Interviewer: The site is mostly loops, mixing aromatic rings with charged and polar side chains, so a binder has to satisfy oily and water-loving groups side by side. The target is angiopoietin-related protein 7 from scallops (Pectinidae), and the binder is a 78-residue helical minibinder.

Target sequence: MKSCKNFTIVSYEINAIDCSDVNPAVHCSGIYRITPKPGVSFDVYCDMDTENGPWTVIQNRQNGEEEFYRPWTDYKNGFGNLRGNFWLGNDAIHHITVPESNLRIELVTWLGDFGYAQYSTFRVGNETANYRLTVSGFSGNLTYDCMAFHNGMMFSTYDRDNDFSTRHCAFVYKGGWWYKSCYCTNLNGGEYMPGHGNTKSLVWHSFYPGIRYTHMMTTRMLVKRLRELN

Starting binder: MSEERKEEIRRDIKEIVRFVVGGDSSDYKSFPYNNKIEIVEELINFDGVDTDEELRFVLDQLGIDFDEFKRKREKKRQ

The two are predicted to dock like this:
């Protein structure tokens, strides 16, 4: 019988490639050390409770206490706190999404409404590829498949403009993201606040039909590695 | 282009302007260039502005030269 309390102790005895190697029948959600390839180890938050898991959490926005308007190096290496607000880091995300993964995005508005998107294909390239996004196979309850808008784009930060706009999207919208011209979704937006209409906030376009820029109170991005190779 | 479609585009511009400049200004031609581009890109992405006729109408409302816009957009995407 598994009993889960607010454990803060990290287990290092599991030889996990990612969170899918952690048995949810006997292990709780928490921080685990994973080794997706020899010589590459790092800590992640494993979610054992969300359906069809276990999931490795790559992004979490719970409040306004963490700055997300950050340079390339911070998005590369990761920042924040695995028990709070964080970006896992583009190098780490690359290692846990290749050759292929599933992505789940969870959104809660300031009115308490829940929305989610899932993708059967999610892969982030290495730094030489500027962390280029591959994402497809949408399902979920959201009106727009906003990640489809971003598919194929390189990552941008305020000091690295890789977008398709004559504007510098990361500078304008205060985030690090796969900006195009510029976004359908801006989950790493730099301005955390309730309401709608601030395009620099945490946005999924038209979350409510007829309201373009509803702000998210919380966001999570979760990945699950595909074990098959073809 | 129908007068109905033109009026739809005008309403969409007015709505988008509220988010881009934080007010109800209709002096669109005086907006900074980056604000104008934000409005145009929103219309292309989410409001069905996808023909050259529709794009010319939008750019005329904002005082942007059609050929210059197309050239800059194509260059960035290369």
């Amino acid at each position: 019988m598994k009993s889960c309390k607010n454990f803060t102790i990290v287990s290092y005895e599991i030889n996990a490639i990612d969170c899918s190697d952690v048995n949810p029948a006997v292990h709780c959600s928490g921080i685990y050390r994973i080794t997706p390839k020899p010589g590459v180890s790092f800590d992640v938050y494993c979610d054992m409770d969300t359906e069809n898991g276990p999931w490795t959490v790559i992004q979490n926005r719970q409040n306004g206490e963490e700055e997300f308007y950050r340079p390339w190096t911070d998005y590369k290496n990761g920042f924040g706190n695995l028990r709070g607000n964080f970006w896992l880091g583009n190098d780490a995300i690359h290692h846990i999404t290749v050759p292929e993964s599933n992505l789940r995005i969870e959104l809660v508005t300031w009115l308490g409404d829940f929305g989610y998107a899932q993708y059967s294909t999610f892969r982030v390239g290495n730094e030489t590829a500027n962390y280029r996004l591959t994402v497809s196979g949408f399902s979920g309850n959201l009106t727009y498949d906003c990640m489809a808008f971003h598919n194929g784009m390189m990552f941008s930060t305020y000091d690295r403009d890789n977008d398709f706009s004559t504007r510098h999207c990361a500078f304008v919208y205060k985030g690090g993201w796969w900006y195009k011209s510029c976004y359908c979704t801006n989950l790493n937006g730099g301005e955390y606040m309730p309401g709608h209409g601030n395009t620099k906030s945490l946005v999924w376009h038209s979350f409510y039909p007829g309201i373009r820029y509803t702000h998210m109170m919380t966001t999570r991005m979760l990945v699950k590695r595909l074990r098959e190779l073809n | 282009m129908s007068e109905e479609r033109k009026e739809e585009i005008r309403r969409d511009i007015k709505e988008i302007v509220r988010f881009v400049v934080g007010g109800d200004s209709s002096d669109y031609k005086s907006f900074p260039y980056n604000n104008k581009i934000e409005i145009v890109e929103e219309l292309i992405n989410f409001d069905g502005v996808d023909t050259d006729e529709e794009l010319r109408f939008v750019l005329d409302q904002l005082g942007i030269d059609f050929d210059e816009f197309k050239r800059k957009r194509e260059k960035k995407r290369q």

Designer: Every structure here, and every gain, loss or tie, is a computational estimate rather than a measurement. Each mutant is compared with the template, meaning the best design so far.

Interviewer: The binder's N34, in helix 2, rests against the target's R167. If the binder carried N34D, would binding get stronger?

Designer: Yes, it is predicted to get much stronger, and this mutant becomes the template. D34 still lies against R167, so the contacts alone don't explain the gain. Aspartate keeps roughly asparagine's shape and adds a negative charge, which probably suits the arginine.

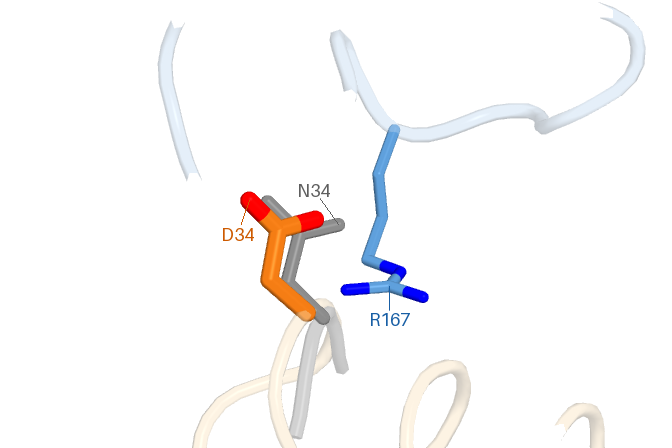
Binder mutation N34D beside target R167, with the old side chain gray, the new one orange and target residues blue. These views use one predicted model apiece and draw its polar contacts as dashes; the text goes by what most predictions agree on, which may be fewer bonds.

Interviewer: Binder E15 in helix 1 and E42 in helix 2 both form salt bridges with target R212. E42 also hydrogen-bonds to target H205 and Y213, while binder R73 grazes target S181. Is E15D/E42K/R73N better, worse or a tie?

Designer: Far worse, by prediction, so the template stays. No reliable bound structure emerges. Lysine at 42 would face R212 with a like charge, a plausible cause, though the three mutations can't be separated.

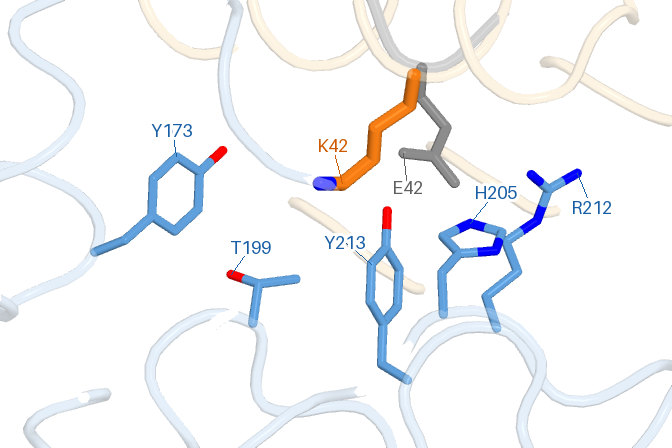
E42K overlaid on the template's pose, near target H205, R212 and Y213.

Interviewer: Binder F46, in helix 2, nestles against target Y144, F149, C184 and H205. How would F46L change the interaction?

Designer: It is expected to weaken it greatly, leaving no dependable pose. Leucine is hydrophobic too, but it is smaller and lacks a flat ring, so it probably fills this aromatic pocket poorly. F46 stays.

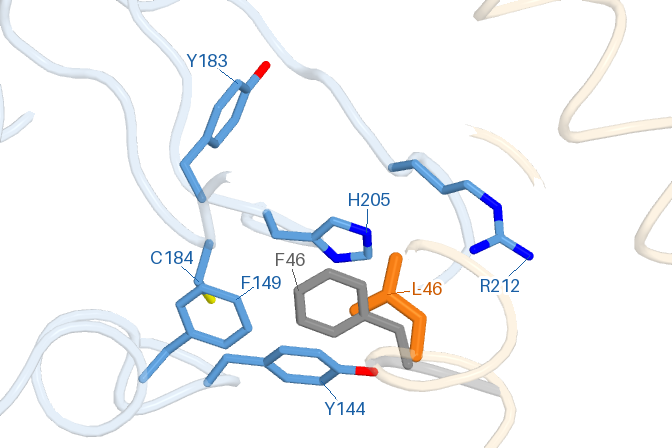
F46L overlaid on the template's pose, among target Y144, F149, C184 and H205.

Interviewer: Binder D12, in helix 1, only brushes target R212. Any binding benefit from D12N?

Designer: Neither benefit nor harm is predicted, and D12 is kept. Asparagine makes the same glancing contact, which suggests that a charge this peripheral contributes little.

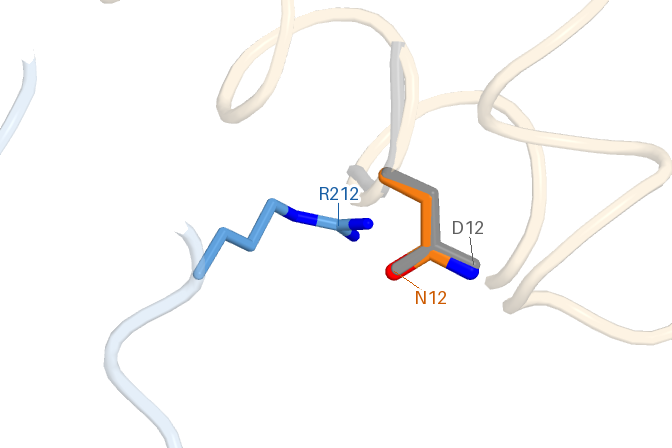
D12N near target R212.

Interviewer: E42D/F46V/R77I changes the binder's glutamate at target H205, R212 and Y213, its pocket phenylalanine, and a helix 4 arginine lying on target F164. My colleague thinks it binds more poorly than the template. Is that so?

Designer: The prediction agrees, by a wide margin, and the mutant is dropped. Its position on the target is uncertain. Valine offers the pocket even less than leucine does, which could be enough, but the shorter acid or the lost arginine may contribute.

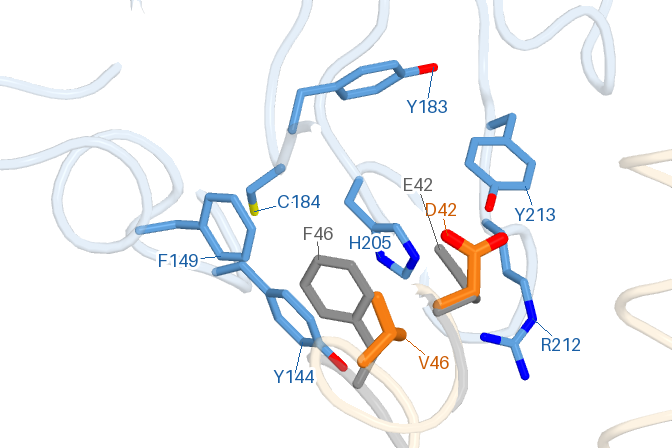
F46V and E42D overlaid on the template's pose, with target Y144, F149, H205 and R212.

Interviewer: The binder's loop residue D47 pairs with target R212. In helix 4, K76 forms salt bridges with target D161 and D163 and hydrogen-bonds to the backbone of target S165, while its neighbor R77 covers F164. True or false: D47G/K76P/R77Y strengthens binding.

Designer: False. Modelled binding is far weaker, with no trustworthy pose, and the template stands. Proline removes the charge facing two aspartates and tends to disrupt helices. That makes K76P a suspect, although it isn't tested alone.

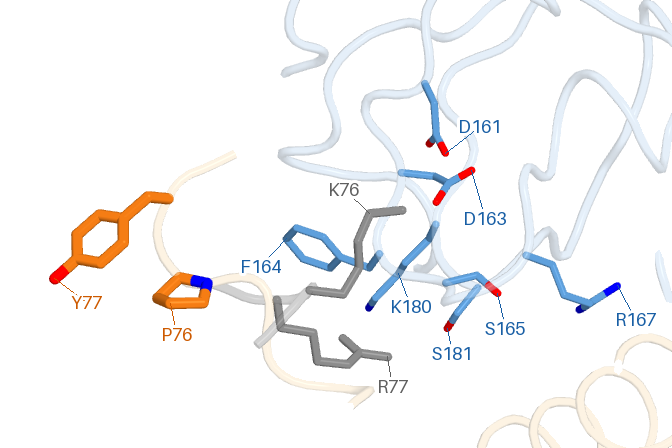
K76P and R77Y overlaid on the template's pose, near target D161, D163, F164 and S165.

Interviewer: Binder I37, in helix 2, leans on target R167. Along with it, take E42 in its polar network and F46 in its pocket. Would I37E/E42L/F46Y bind more tightly?

Designer: No, binding is predicted to fall sharply, so none of these is kept. The complex doesn't settle into a credible arrangement. Leucine can't make the polar contacts of E42, and tyrosine's hydroxyl may not fit the pocket, but no one mutation can be blamed.

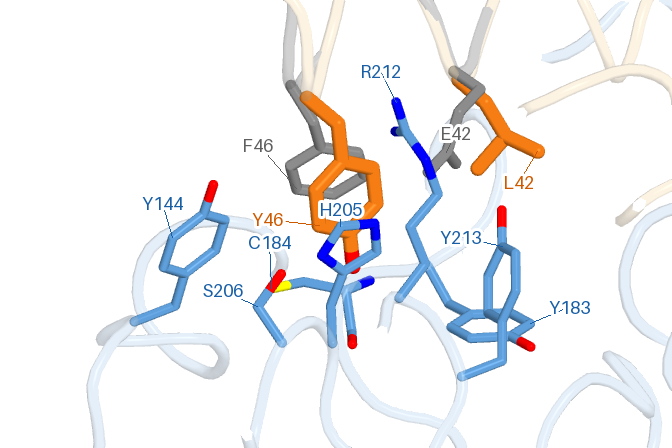
F46Y and E42L overlaid on the template's pose, with target Y144, H205, R212 and Y213.

Interviewer: Binder K76 reaches target D161 and D163 and lies across F164 and S165. How would you tag K76R: better, worse or tie?

Designer: Worse, and far worse in the prediction, so lysine stays. Arginine keeps both salt bridges and the packing, and even adds a hydrogen bond to the backbone of D163. The contacts don't account for the loss. Perhaps the broader guanidinium group fits less comfortably than lysine's compact tip.

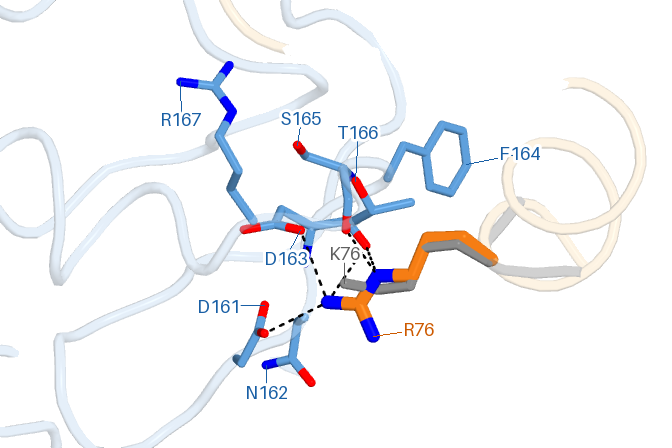
K76R beside target D161, D163, F164 and S165.

Interviewer: Binder F19, in helix 1, sits against target G197, R212 and Y213. What would F19E do to the interaction?

Designer: It is predicted to strengthen it, and F19E joins N34D in the template. Glutamate packs against target I211 and R212 and hydrogen-bonds to the backbone of R212 and Y213. Binder V20 gains contact with Y213, while binder E38 loses its packing against target R167 and Y173. The loop probably offers backbone NH groups that a carboxylate can satisfy and a phenyl ring cannot.

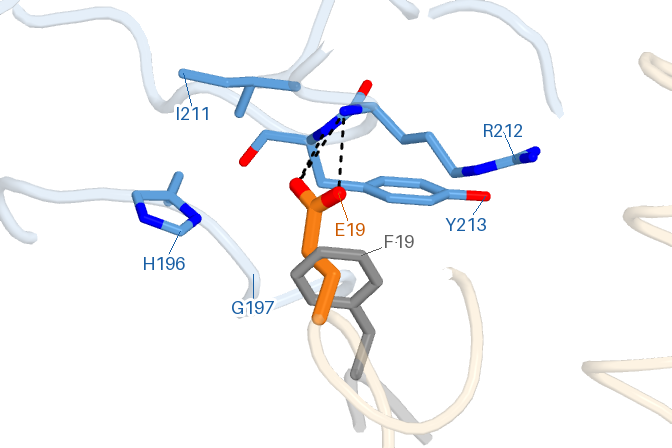
F19E near target G197, I211, R212 and Y213.

Interviewer: Next door, binder V20 touches target T199 and Y213. Is there anything to gain from V20A?

Designer: No, it's a predicted liability, and valine remains. Alanine still meets Y213, as binder E19 now does too, but it no longer reaches T199. Losing two methyl groups likely leaves this patch less well covered.

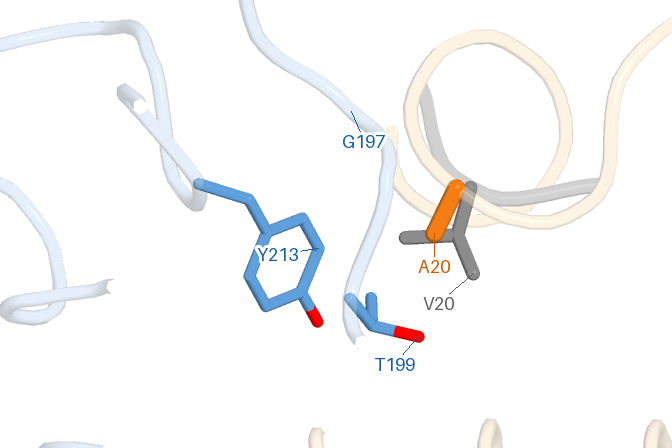
V20A beside target T199 and Y213.

Interviewer: Binder D47 has that salt bridge to target R212. Is my colleague right to expect poorer binding from D47Q?

Designer: No, computed binding is comparable, and the template is unchanged. Glutamine only skims R212, but binder E19 picks up a salt bridge to it, amid small contact shifts elsewhere. With several binder acids around this arginine, the one at 47 seems dispensable.

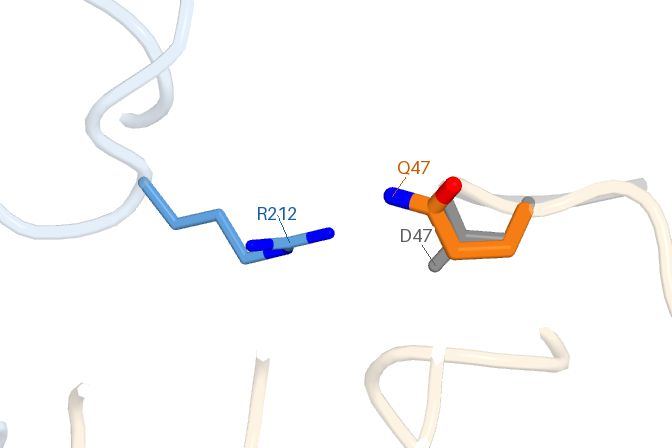
D47Q near target R212.

Interviewer: Binder E41, in helix 2, forms a salt bridge with target R167, hydrogen-bonds to S165 and touches S181. True or false: E41K improves binding.

Designer: False. It is predicted to be much weaker, with no convincing docked structure, so E41 stays. Reversing the charge probably turns attraction to R167 into repulsion, and lysine can't accept the serine's hydrogen bond.

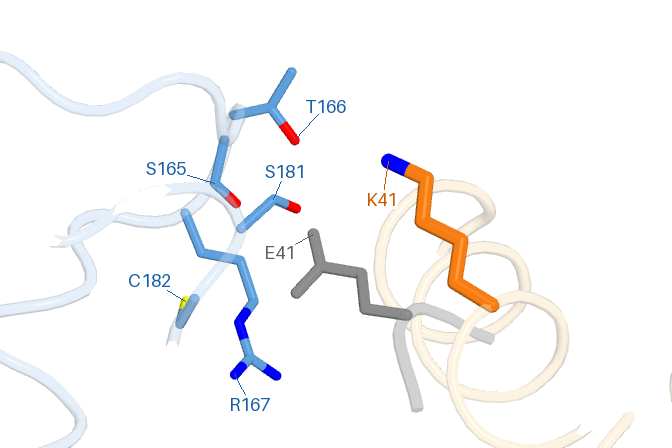
E41K overlaid on the template's pose, near target S165, R167 and S181.

Interviewer: Binder I37 rests on that same target arginine. If the binder carried I37V, would it hold on more strongly?

Designer: No, binding is expected to stay about the same, and isoleucine is retained. Valine still contacts R167, and binder E38 regains its packing there. The extra carbon of isoleucine appears to add little.

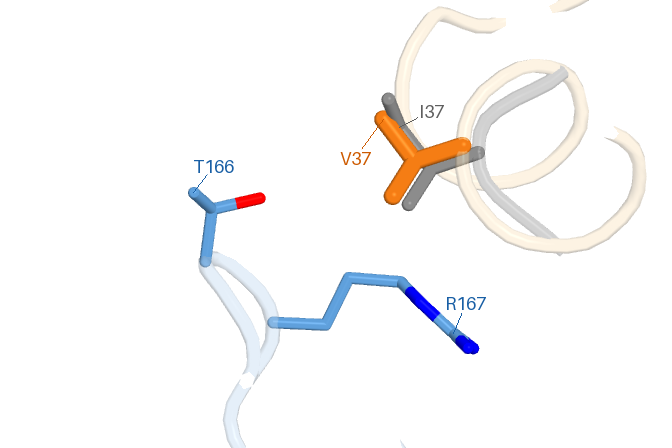
I37V beside target T166 and R167.

Interviewer: Binder P32 lies in a loop with no lasting target contact. E38, in helix 2, hydrogen-bonds to target Y173 and T199, and D47 pairs with target R212. Better, worse or tie for P32D/E38T/D47H?

Designer: Better, as predicted, and all three enter the template. T38 hydrogen-bonds to R167 and Y173, H47 hydrogen-bonds to R212, and D32 has no steady contact either. Elsewhere, binder E19 gains a salt bridge with R212, and binder D34 trades packing on R167 for a backbone hydrogen bond. A short hydroxyl side chain may suit the space between R167 and Y173, but the credit belongs to the set.

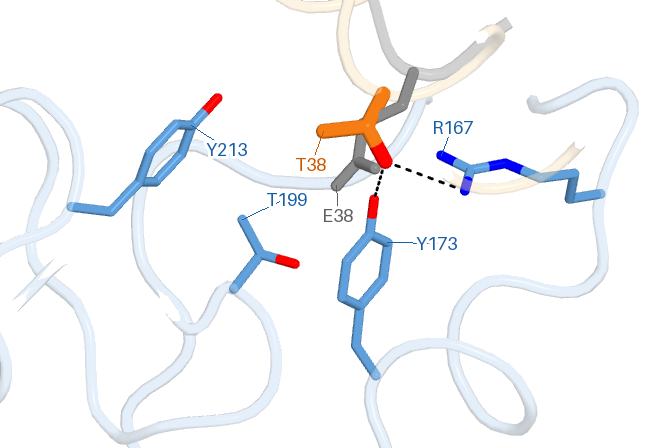
E38T among target R167, Y173, T199 and Y213.

Interviewer: Binder D12 now has no stable contact, I37 still meets target R167, and E42 engages target H205, R212 and Y213. How would D12E/I37T/E42L affect the interaction?

Designer: It would weaken it severely, according to the prediction, and the mutant is set aside without a reliable pose. Positions 12 and 37 each tolerate a mild change, which points toward the loss of E42's carboxylate. Those are different substitutions, though, so this remains an inference.

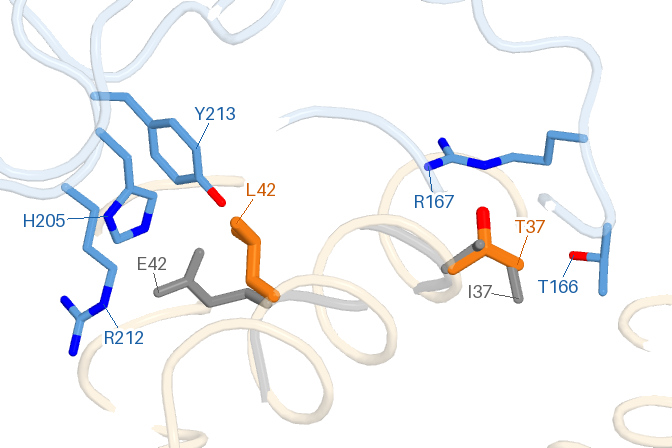
E42L and I37T overlaid on the template's pose, with target R167, H205, R212 and Y213.

Interviewer: Binder V20 covers target T199 and Y213. E41 bonds to target S165, R167, S181 and the backbone of C182, and E42 to target H205, R212 and Y213. Any benefit from V20I/E41Q/E42D?

Designer: None. It's a large predicted loss, and the template holds. I20 makes only faint contacts. Q41 keeps S181 but loses the salt bridge and its other hydrogen bonds, while D42 keeps H205 and R212 but lets go of Y213. Charge at 41 and reach at 42 both look important, though their shares are unknown.

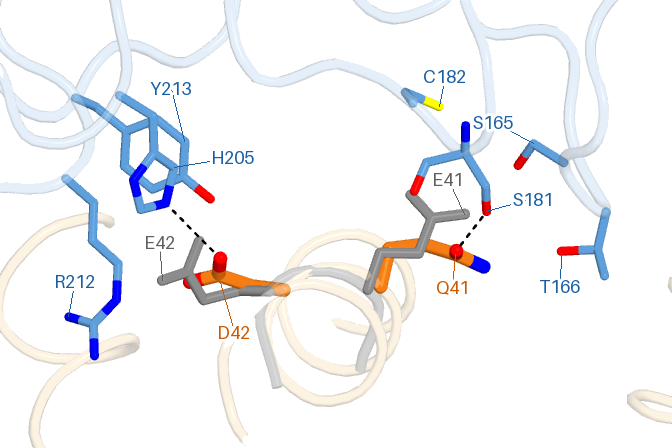
E41Q and E42D near target S165, S181, H205, R212 and Y213.

Interviewer: Binder N45, in helix 2, touches target F149 and hydrogen-bonds to the backbone of target S181. My colleague expects N45Q to bind more poorly. Do you agree?

Designer: Yes, predicted binding is far poorer, and asparagine stays. Glutamine still touches F149, but the backbone hydrogen bond is gone. One extra methylene probably carries the amide out of position.

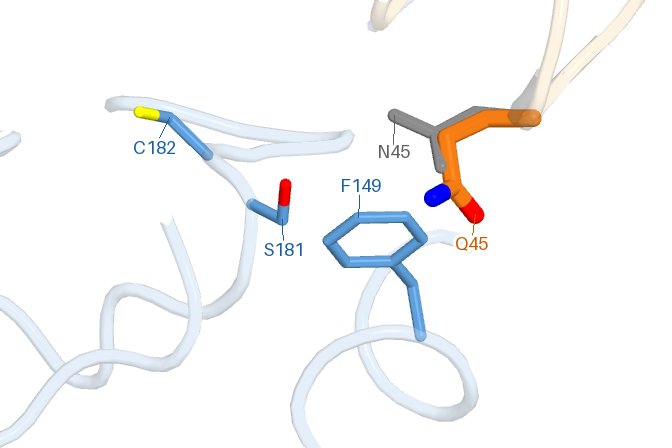
N45Q beside target F149, S181 and C182.

Interviewer: Which design comes out best overall?

Designer: The one carrying F19E/P32D/N34D/E38T/D47H. It is predicted to bind far better than the start, with a confidently modelled interface in which binder D34 also forms a salt bridge to target R167.

Final binder: MSEERKEEIRRDIKEIVREVVGGDSSDYKSFDYDNKITIVEELINFHGVDTDEELRFVLDQLGIDFDEFKRKREKKRQ

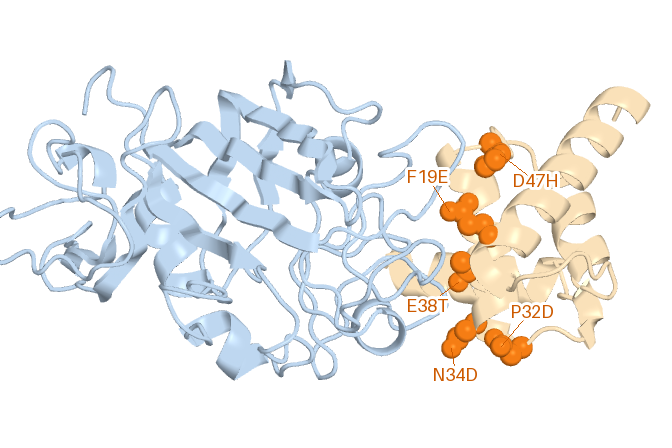
The final complex, with the target pale blue, the binder pale orange and side chains that differ from the start as orange spheres.

Interviewer: So what does this target want from a binder?

Designer: The predictions favor acids around its two arginines: binder D34 and E41 at target R167, and binder E19 and E42 at target R212, with E19 also bonding to the loop backbone. The case for E42 rests only on combined mutations. They also favor close fits: phenylalanine at 46 in the aromatic pocket, asparagine at 45 for the backbone of target S181, valine at 20 against target Y213, and lysine at 76 facing target D161 and D163.

Binder positions 12, 37 and 47 tolerate modest changes, and T38 and H47 are supported only together with D32. The things to avoid are positive charges facing those arginines, smaller side chains at 20 or 46, and the assumption that a similar residue is safe, since F46L, K76R and N45Q each bring a large predicted loss.